Q: What surface of the target, a thioredoxin family protein from Chloroflexota, does this nanobody cover?

Target: MDTVQVVQIVGAPVACADGVKDVWRDIAGMAQTQLQRRFGSRVRVEYFDLFDPDCPSLPSEARLPVVFVNGHLFSSGGKISIPAIRKHLEIGASPSALSTP

Starting nanobody: QVQLQESGGGLVEAGGSLRLSCLGSGLTVSRTAMGWFRQAPGKEREFVASIRPGGGSTNYADSVKGRFTISRDNAKNTVYLQMSSLKPEDTAVYYCAGVDPYQQAVWGQGTQVTVSS

This is the structural model for those sequences.
């Protein structure tokens, strides 16, 4: 009945003068909070950096950050748009998704 | 500009050993996460090993644990992959990767490793 939707975000840490920063991980945390507030346990957000052993395979010439939704490329490069992800998930969860295109 | 150059690939018999090198230019390998990936024909590129800056924490794919070792030589600005107990399924193009200041992956051109049975 209920399929958990999975958002995977791939980034990379950046070496700075003060150490290593991982801005994309922070944004993934905000996405988890916001999307779970809207969808509850029916959505899971996972973050990987490029060097995590479990990181999803990236398309050729993908630019970070990369976002996958349910195993499909959603975005590559630019900013991560939590509202765009939420809207995409709403379409996939809507009863109207059962109607003819 | 930031560049990574792999070397040390070649043909080796199963059970043999090979050491790959990755020379960095325009980035300091000790200050960024570095890794090795590989891609066999018709397959997706897969993670092999990584090494983090500072203490040099390492990670390995399950398929290579105990056989491969990643290391670096800061004086030579070089990352190594020591491969032992090689198997035909290790045959692939091996790529070195790092991260540039603009948060993008930097990849080398690759070096071919072929393990004959």
């Amino acid at each position: 009945m209920d399929t958990v939707q999975v958002v995977q975000i791939v980034g990379a840490p950046v070496a700075c003068a003060d150490g290593v920063k991982d801005v994309w991980r922070d944004i993934a945390g905000m996405a988890q909070t916001q999307l779970q507030r809207r969808f509850g346990s029916r959505v899971r957000v996972e973050y990987f950096d490029l060097f995590d052993p479990d990181c999803p395979s990236l398309p050729s010439e993908a630019r970070l950050p990369v976002v996958f939704v349910n195993g499909h490329l959603f975005s590559s490069g630019g900013k991560i748009s939590i509202p765009a992800i939420r809207k995409h998930l709403e379409i996939g969860a809507s009863p109207s998704a059962l109607s003819t295109p | 500009q930031v560049q990574l150059q792999e070397s040390g690939g070649g043909l080796v018999e199963a059970g043999g050993s090979l050491r790959l090198s990755c020379l960095g230019s325009g980035l300091t390998v000790s200050r960024t996460a570095m890794g090795w990936f590989r891609q066999a024909p018709g397959k997706e590129r897969e993670f092999v090993a990584s090494i983090r800056p500072g203490g040099g924490s390492t990670n390995y794919a399950d398929s290579v644990k105990g056989r491969f070792t990643i290391s670096r030589d800061n004086a030579k600005n070089t990352v190594y992959l020591q491969m032992s107990s090689l198997k035909p399924e290790d045959t692939a193009v091996y790529y070195c990767a790092g991260v540039d200041p603009y948060q993008q992956a930097v990849w080398g051109q690759g070096t071919q490793v072929t393990v004959s049975s």

A: It covers a patch made mostly of loops. The target's Phe51 is surrounded by binder residues from the framework and all three CDR loops, while CDR3 also reaches the target's Val14, Trp24 and Leu64. Numbering runs sequentially along each chain rather than by an antibody scheme. All structures and binding outcomes here come from computation, not experiment.

Q: Each mutant is built on the working design, the best so far, and compared with it. What do S50F and G98I do?

A: Predicted binding is much weaker. In the working design, binder Ser50 in CDR2 lies against target Phe51 and hydrogen-bonds to its backbone, and Gly98 in CDR3 grazes the same residue. The mutant cannot be placed reliably, so crowding is only an inference, though a phenylalanine side chain cannot make serine's hydrogen bond.

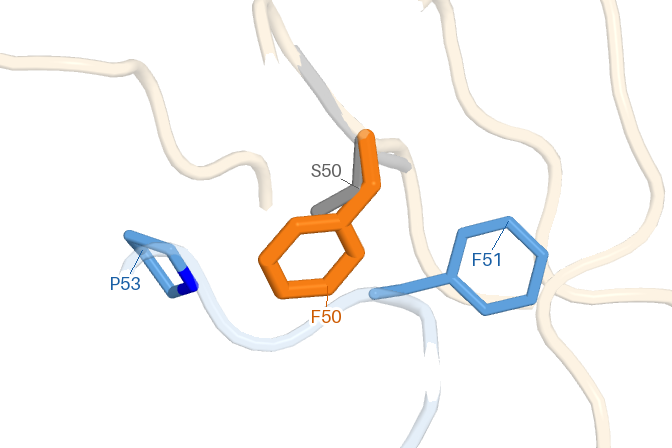
S50F, laid onto the earlier design's pose, near target Phe51 and Pro53, with the old side chain gray, the new one orange and target residues blue. Each close-up shows one of several predicted models, with close polar atoms joined by dashes; the description keeps to bonds found in a majority of the models.

Q: What about G35M with V99I?

A: This pair gives much weaker predicted binding and an uncertain pose. Binder Gly35 in CDR1 sits at the edge of target Phe51, and Val99 in CDR3 rests on target Ala12 and Phe51. Both substitutions add bulk where there may be little room.

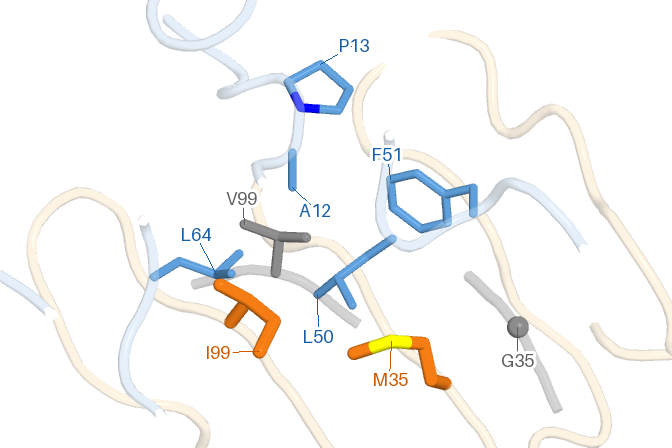
V99I and G35M beside target Ala12, Leu50 and Phe51.

Q: And R52L with V99L?

A: Binding is predicted to be weaker. Binder Arg52 in CDR2 forms salt bridges with target Asp49 and Asp52, which leucine cannot do. With no dependable pose, that loss cannot be separated from the effect of enlarging Val99.

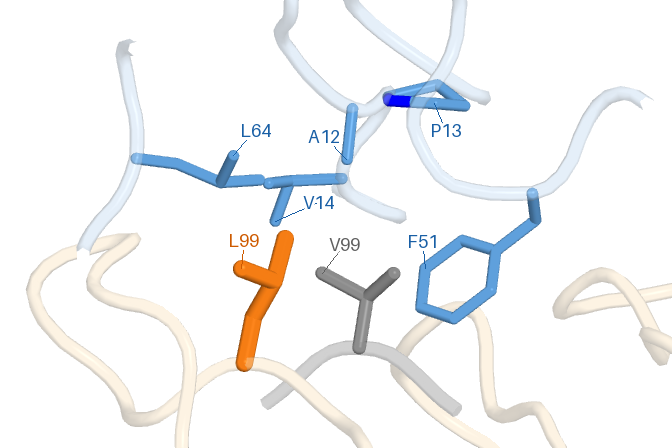
V99L near target Ala12, Phe51 and Leu64.

Q: How does the mutant with R31K, P53R and A105N fare?

A: It comes out weaker in predicted binding. Binder Lys31 stays peripheral, while Arg53 meets target Val20 more fully than proline does. Asn105 turns a faint contact into packing against target Leu64 and hydrogen bonds to the Ala62 and Leu64 backbone, although binder Gln104 stops packing there. These mostly added contacts do not explain the decline.

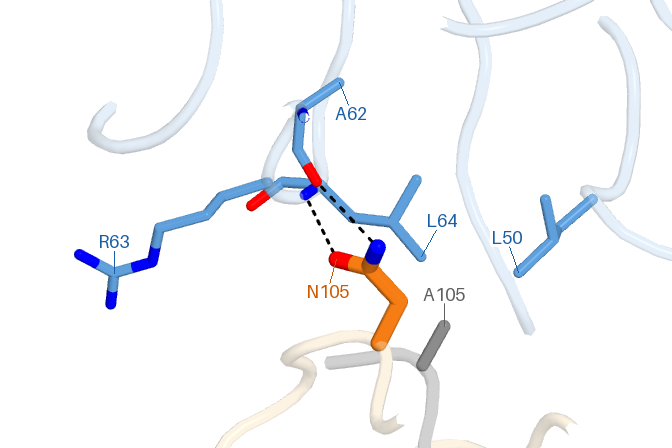
A105N beside target Ala62, Arg63 and Leu64.

Q: What happens with G35S, R52K and V99I?

A: The prediction is much weaker binding, with no trustworthy pose. Lysine keeps the charge at binder position 52 but may not bridge both target aspartates as arginine does. The other substitutions again add bulk beside target Phe51, so the cause stays open.

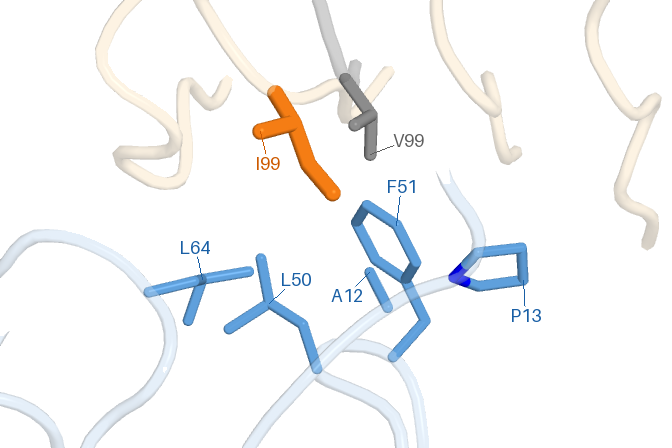
V99I among target Ala12, Leu50 and Phe51.

Q: And S50E, N59K and V99L?

A: Predicted binding weakens, and the pose is again unresolved. Glutamate replaces the small binder serine at target Phe51, bringing negative charge near the target's aspartates, and lysine replaces the asparagine lying on target Pro53. Either change, or the larger Leu99, could be responsible.

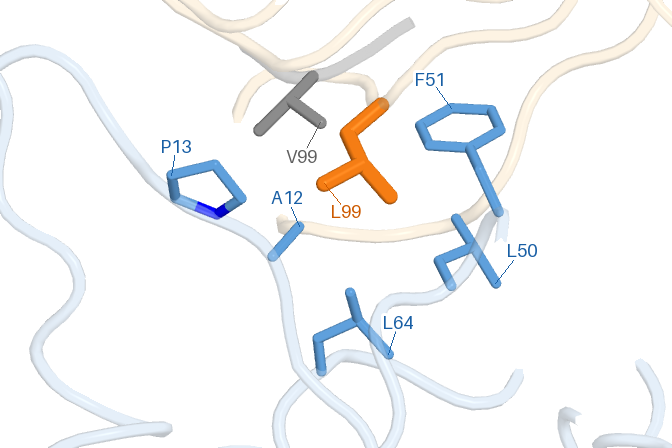
V99L close to target Ala12, Leu50 and Phe51.

Q: What do Q103D, Q104V and A105E do in CDR3?

A: Together they make predicted binding weaker. Binder Gln103 had lain against target Val14 and Trp24, and Gln104 had hydrogen-bonded to the Leu64 backbone, but neither replacement keeps a stable contact. Glu105 takes up a bond to that backbone and touches target Arg63 and Leu64, apparently without making up the loss.

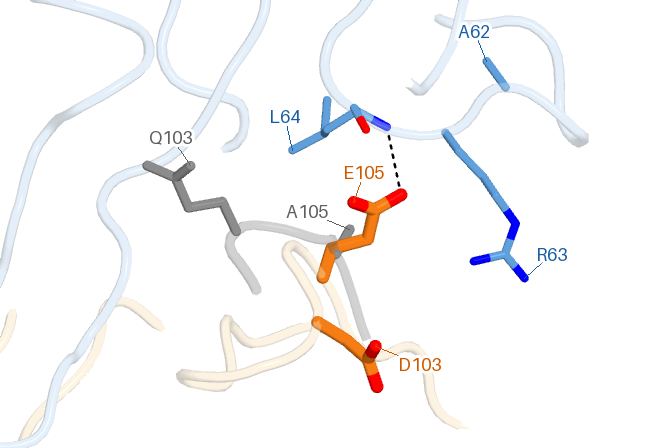
Q103D and A105E near target Ala62, Arg63 and Leu64, with the old binder laid onto the new pose.

Q: What about R52D with G98A?

A: Weaker binding is predicted, and the binder's placement is unclear. Swapping its arginine for aspartate would trade salt bridges for likely repulsion from target Asp49 and Asp52. The methyl group added at position 98, near target Phe51, may also matter.

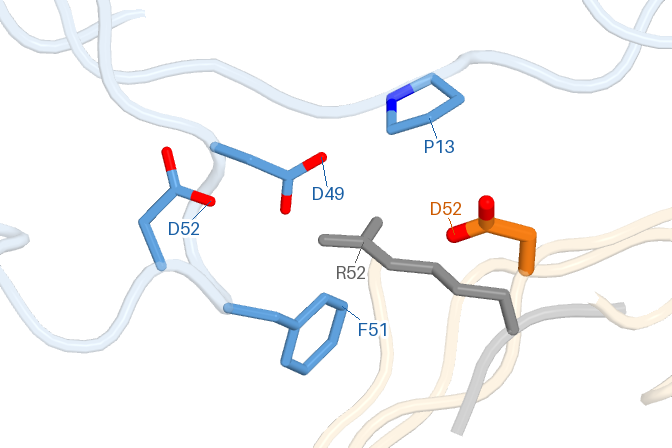
R52D near target Asp49, Phe51 and Asp52.

Q: And R31F, P53V and Q103K?

A: This mutant is much weaker in predicted binding. Binder Arg31 only skims target Ala15 and Cys16, and binder Pro53 only skims target Val20. Lysine at 103 would bring a charge to the nonpolar Val14 and Trp24 patch of the target, but without a reliable pose that explanation is tentative.

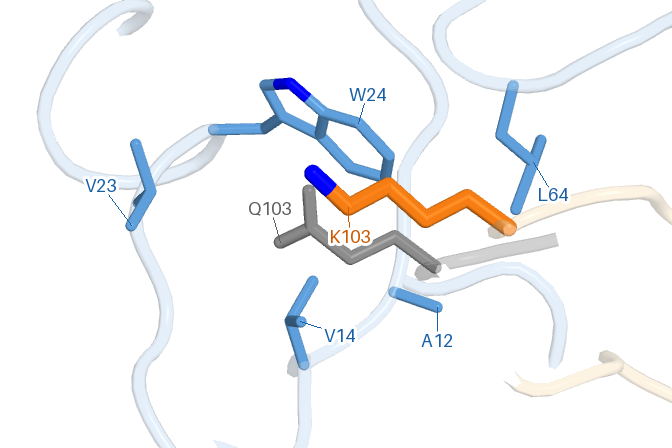
Q103K near target Val14, Trp24 and Leu64.

Q: How do R52Y and Y102D fare?

A: Predicted binding is stronger, and this mutant becomes the working design. Binder Tyr52 gives up arginine's salt bridges and its contact with target Phe51, but lies against target Pro13 and Asp49 and hydrogen-bonds to Asp49. A ring with a hydroxyl plausibly suits a proline next to an acid. Binder position 102 has no lasting contact before or after, though an indirect contribution remains possible.

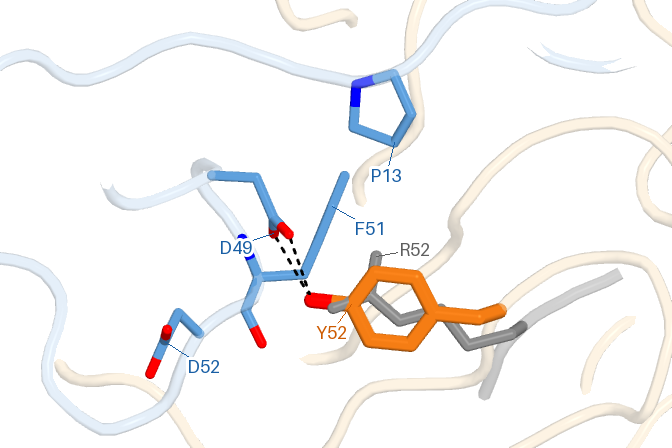
R52Y with target Pro13, Asp49, Phe51 and Asp52.

Q: On that background, what do A33P and Q104L do?

A: They weaken predicted binding, and the pose shifts. Binder Pro33 in CDR1 adds target Pro13 to alanine's contact with Phe51. Leu104 lies along target Glu61 to Arg63, without glutamine's hydrogen bond to the Leu64 backbone. Binder residues 102 and 103 gain backbone bonds, but Ser50 loses its hydrogen bond, Phe37 leaves target Leu50 and Asn59 leaves target Pro53.

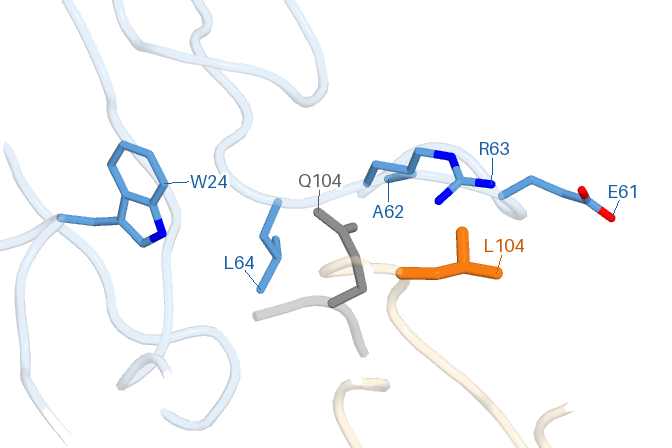
Q104L beside target Glu61, Ala62, Arg63 and Leu64.

Q: What about A33P with Q103F and A105V?

A: Here predicted binding is stronger, and all three substitutions join R52Y and Y102D in the working design. Binder Phe103 keeps glutamine's contacts with target Val14 and Trp24 and adds Leu64. Val105 nestles against target Leu50, Ala62 and Leu64, where alanine hardly reaches. The backbones of binder residues 103 and 105 pair with those of target Leu64 and Ala62, while Asp102 makes a backbone hydrogen bond to target Arg63 and Gln104 bonds to the Glu61 backbone.

Binder Pro33 again touches target Pro13 and Phe51, and Ser50, Phe37 and Asn59 lose the same contacts as in the previous mutant. The difference therefore probably lies in CDR3, with its fuller nonpolar packing and retained Gln104, though no single substitution is isolated.

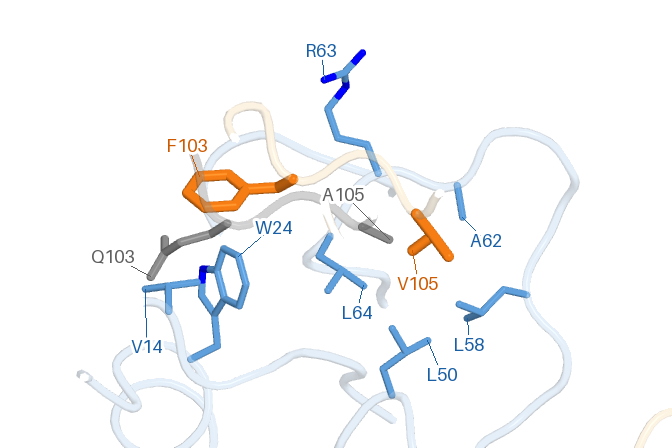
Q103F and A105V among target Val14, Trp24, Leu50, Ala62 and Leu64.

Q: What comes of P33R, Y52D and D102W?

A: Binding is predicted to be much weaker. Binder Arg33 gains a salt bridge to target Asp49 but leaves Pro13, and aspartate at 52 loses all of tyrosine's contacts. Trp102 keeps the backbone bond to target Arg63. Uncovering Pro13 and placing an acid near Asp49 may outweigh the new salt bridge.

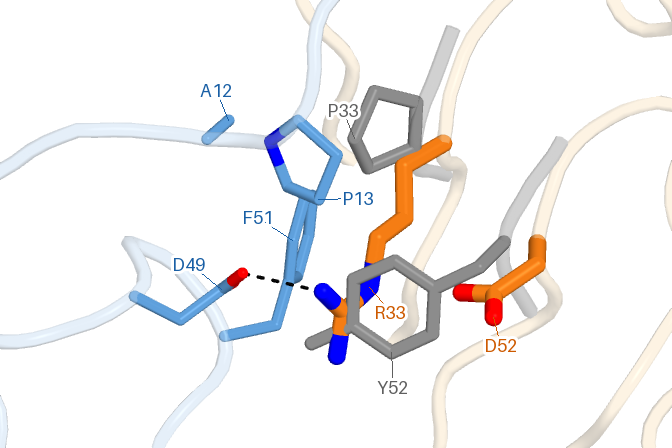
P33R and Y52D near target Pro13, Asp49 and Phe51.

Q: And D102T with V105L?

A: Much weaker predicted binding follows. Binder Thr102 loses the bond to target Arg63. Leu105 touches target Phe51 instead of Leu50, Ala62 and Leu64, and its backbone pairing disappears, as do binder Gln104's bonds to the Glu61 and Ala62 backbone. Leucine may be too long for valine's niche, pushing CDR3 away.

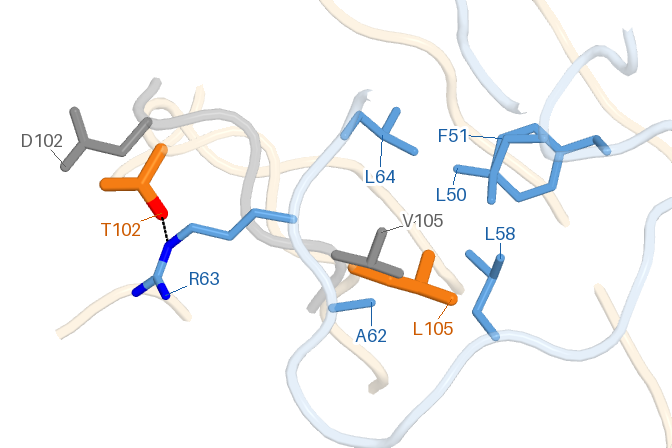
V105L and D102T near target Leu50, Phe51, Ala62, Arg63 and Leu64.

Q: What do G54V and D102P do?

A: They leave predicted binding much weaker. Binder position 54 in CDR2 only brushes target Val20 with either residue. Pro102 loses the bond to target Arg63, and binder Gln104 lets go of target Glu61 and Ala62. Proline lacks a backbone NH and restricts the loop, which could explain this, although replacing a flexible glycine may cost something too.

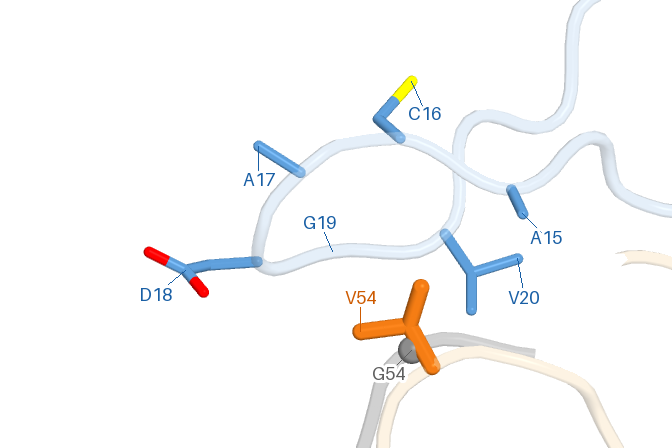
G54V beside the target segment from Ala15 to Val20.

Q: How about V99I, F103G and Q104R?

A: The predicted result is much weaker binding. Binder Ile99 adds target Leu50 and Phi51 contacts to valine's Leu64, but Gly103 keeps only its backbone bond, leaving target Val14 and Trp24 without the ring. Arg104 gives up glutamine's hydrogen bonds and sits near the like-charged target Arg63. Lost packing and repulsion are both plausible causes.

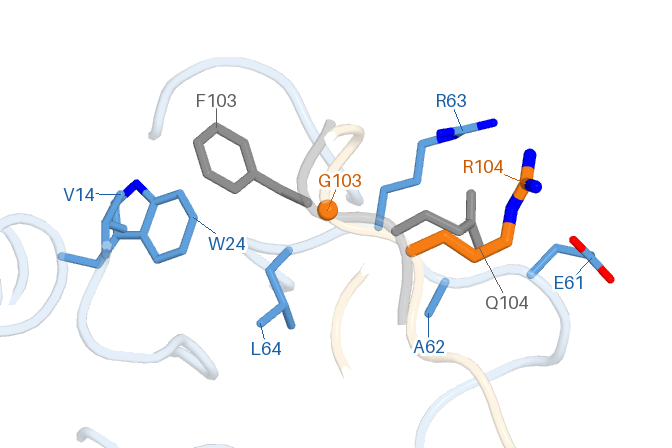
F103G and Q104R near target Val14, Trp24, Glu61 and Arg63.

Q: And Y52T with F103S?

A: Predicted binding is again much weaker. Binder Thr52 has a hydroxyl but seems too short to reach target Pro13 and Asp49. Ser103 keeps hold of target Leu64 but not Val14 or Trp24, and binder Gln104 and Val105 lose contacts along target Glu61 and Ala62. Both rings go at once, so their shares are unknown.

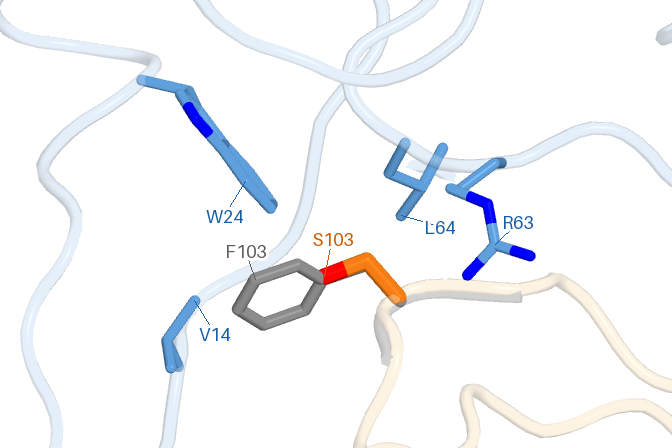
F103S near target Val14, Trp24 and Leu64.

Q: Which design is best overall?

A: It is the working design carrying A33P, R52Y, Y102D, Q103F and A105V. Its predicted binding is much stronger than the starting nanobody's, with moderate confidence in the modelled interface.

Final nanobody: QVQLQESGGGLVEAGGSLRLSCLGSGLTVSRTPMGWFRQAPGKEREFVASIYPGGGSTNYADSVKGRFTISRDNAKNTVYLQMSSLKPEDTAVYYCAGVDPDFQVVWGQGTQVTVSS

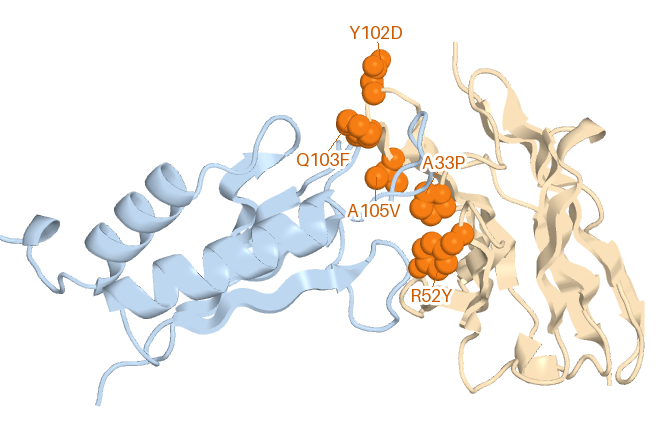
The final complex, with the target pale blue, the binder pale orange and side chains that differ from the start as orange spheres.

Q: What does this target want from a binder?

A: The predictions favor a close nonpolar fit around target Phe51, supplied by binder Pro33, Phe37 and Phe47 alongside a small Ser50. At binder position 52 they favor tyrosine, whose ring and hydroxyl serve target Pro13 and Asp49.

They also favor a CDR3 that hydrogen-bonds along target Glu61 to Leu64. That arrangement has Asp102, an aromatic ring at 103 for target Val14 and Trp24, a neutral hydrogen-bonding glutamine at 104, and a compact valine at 105 for target Leu50, Ala62 and Leu64.

They disfavor extra bulk at binder positions 35, 50, 98 and 99, acidic or short side chains at 52, proline at 102, small or charged residues at 103, positive charge facing target Arg63, and leucine at 105. Every mutant combines substitutions, so these preferences are inferences from the combinations.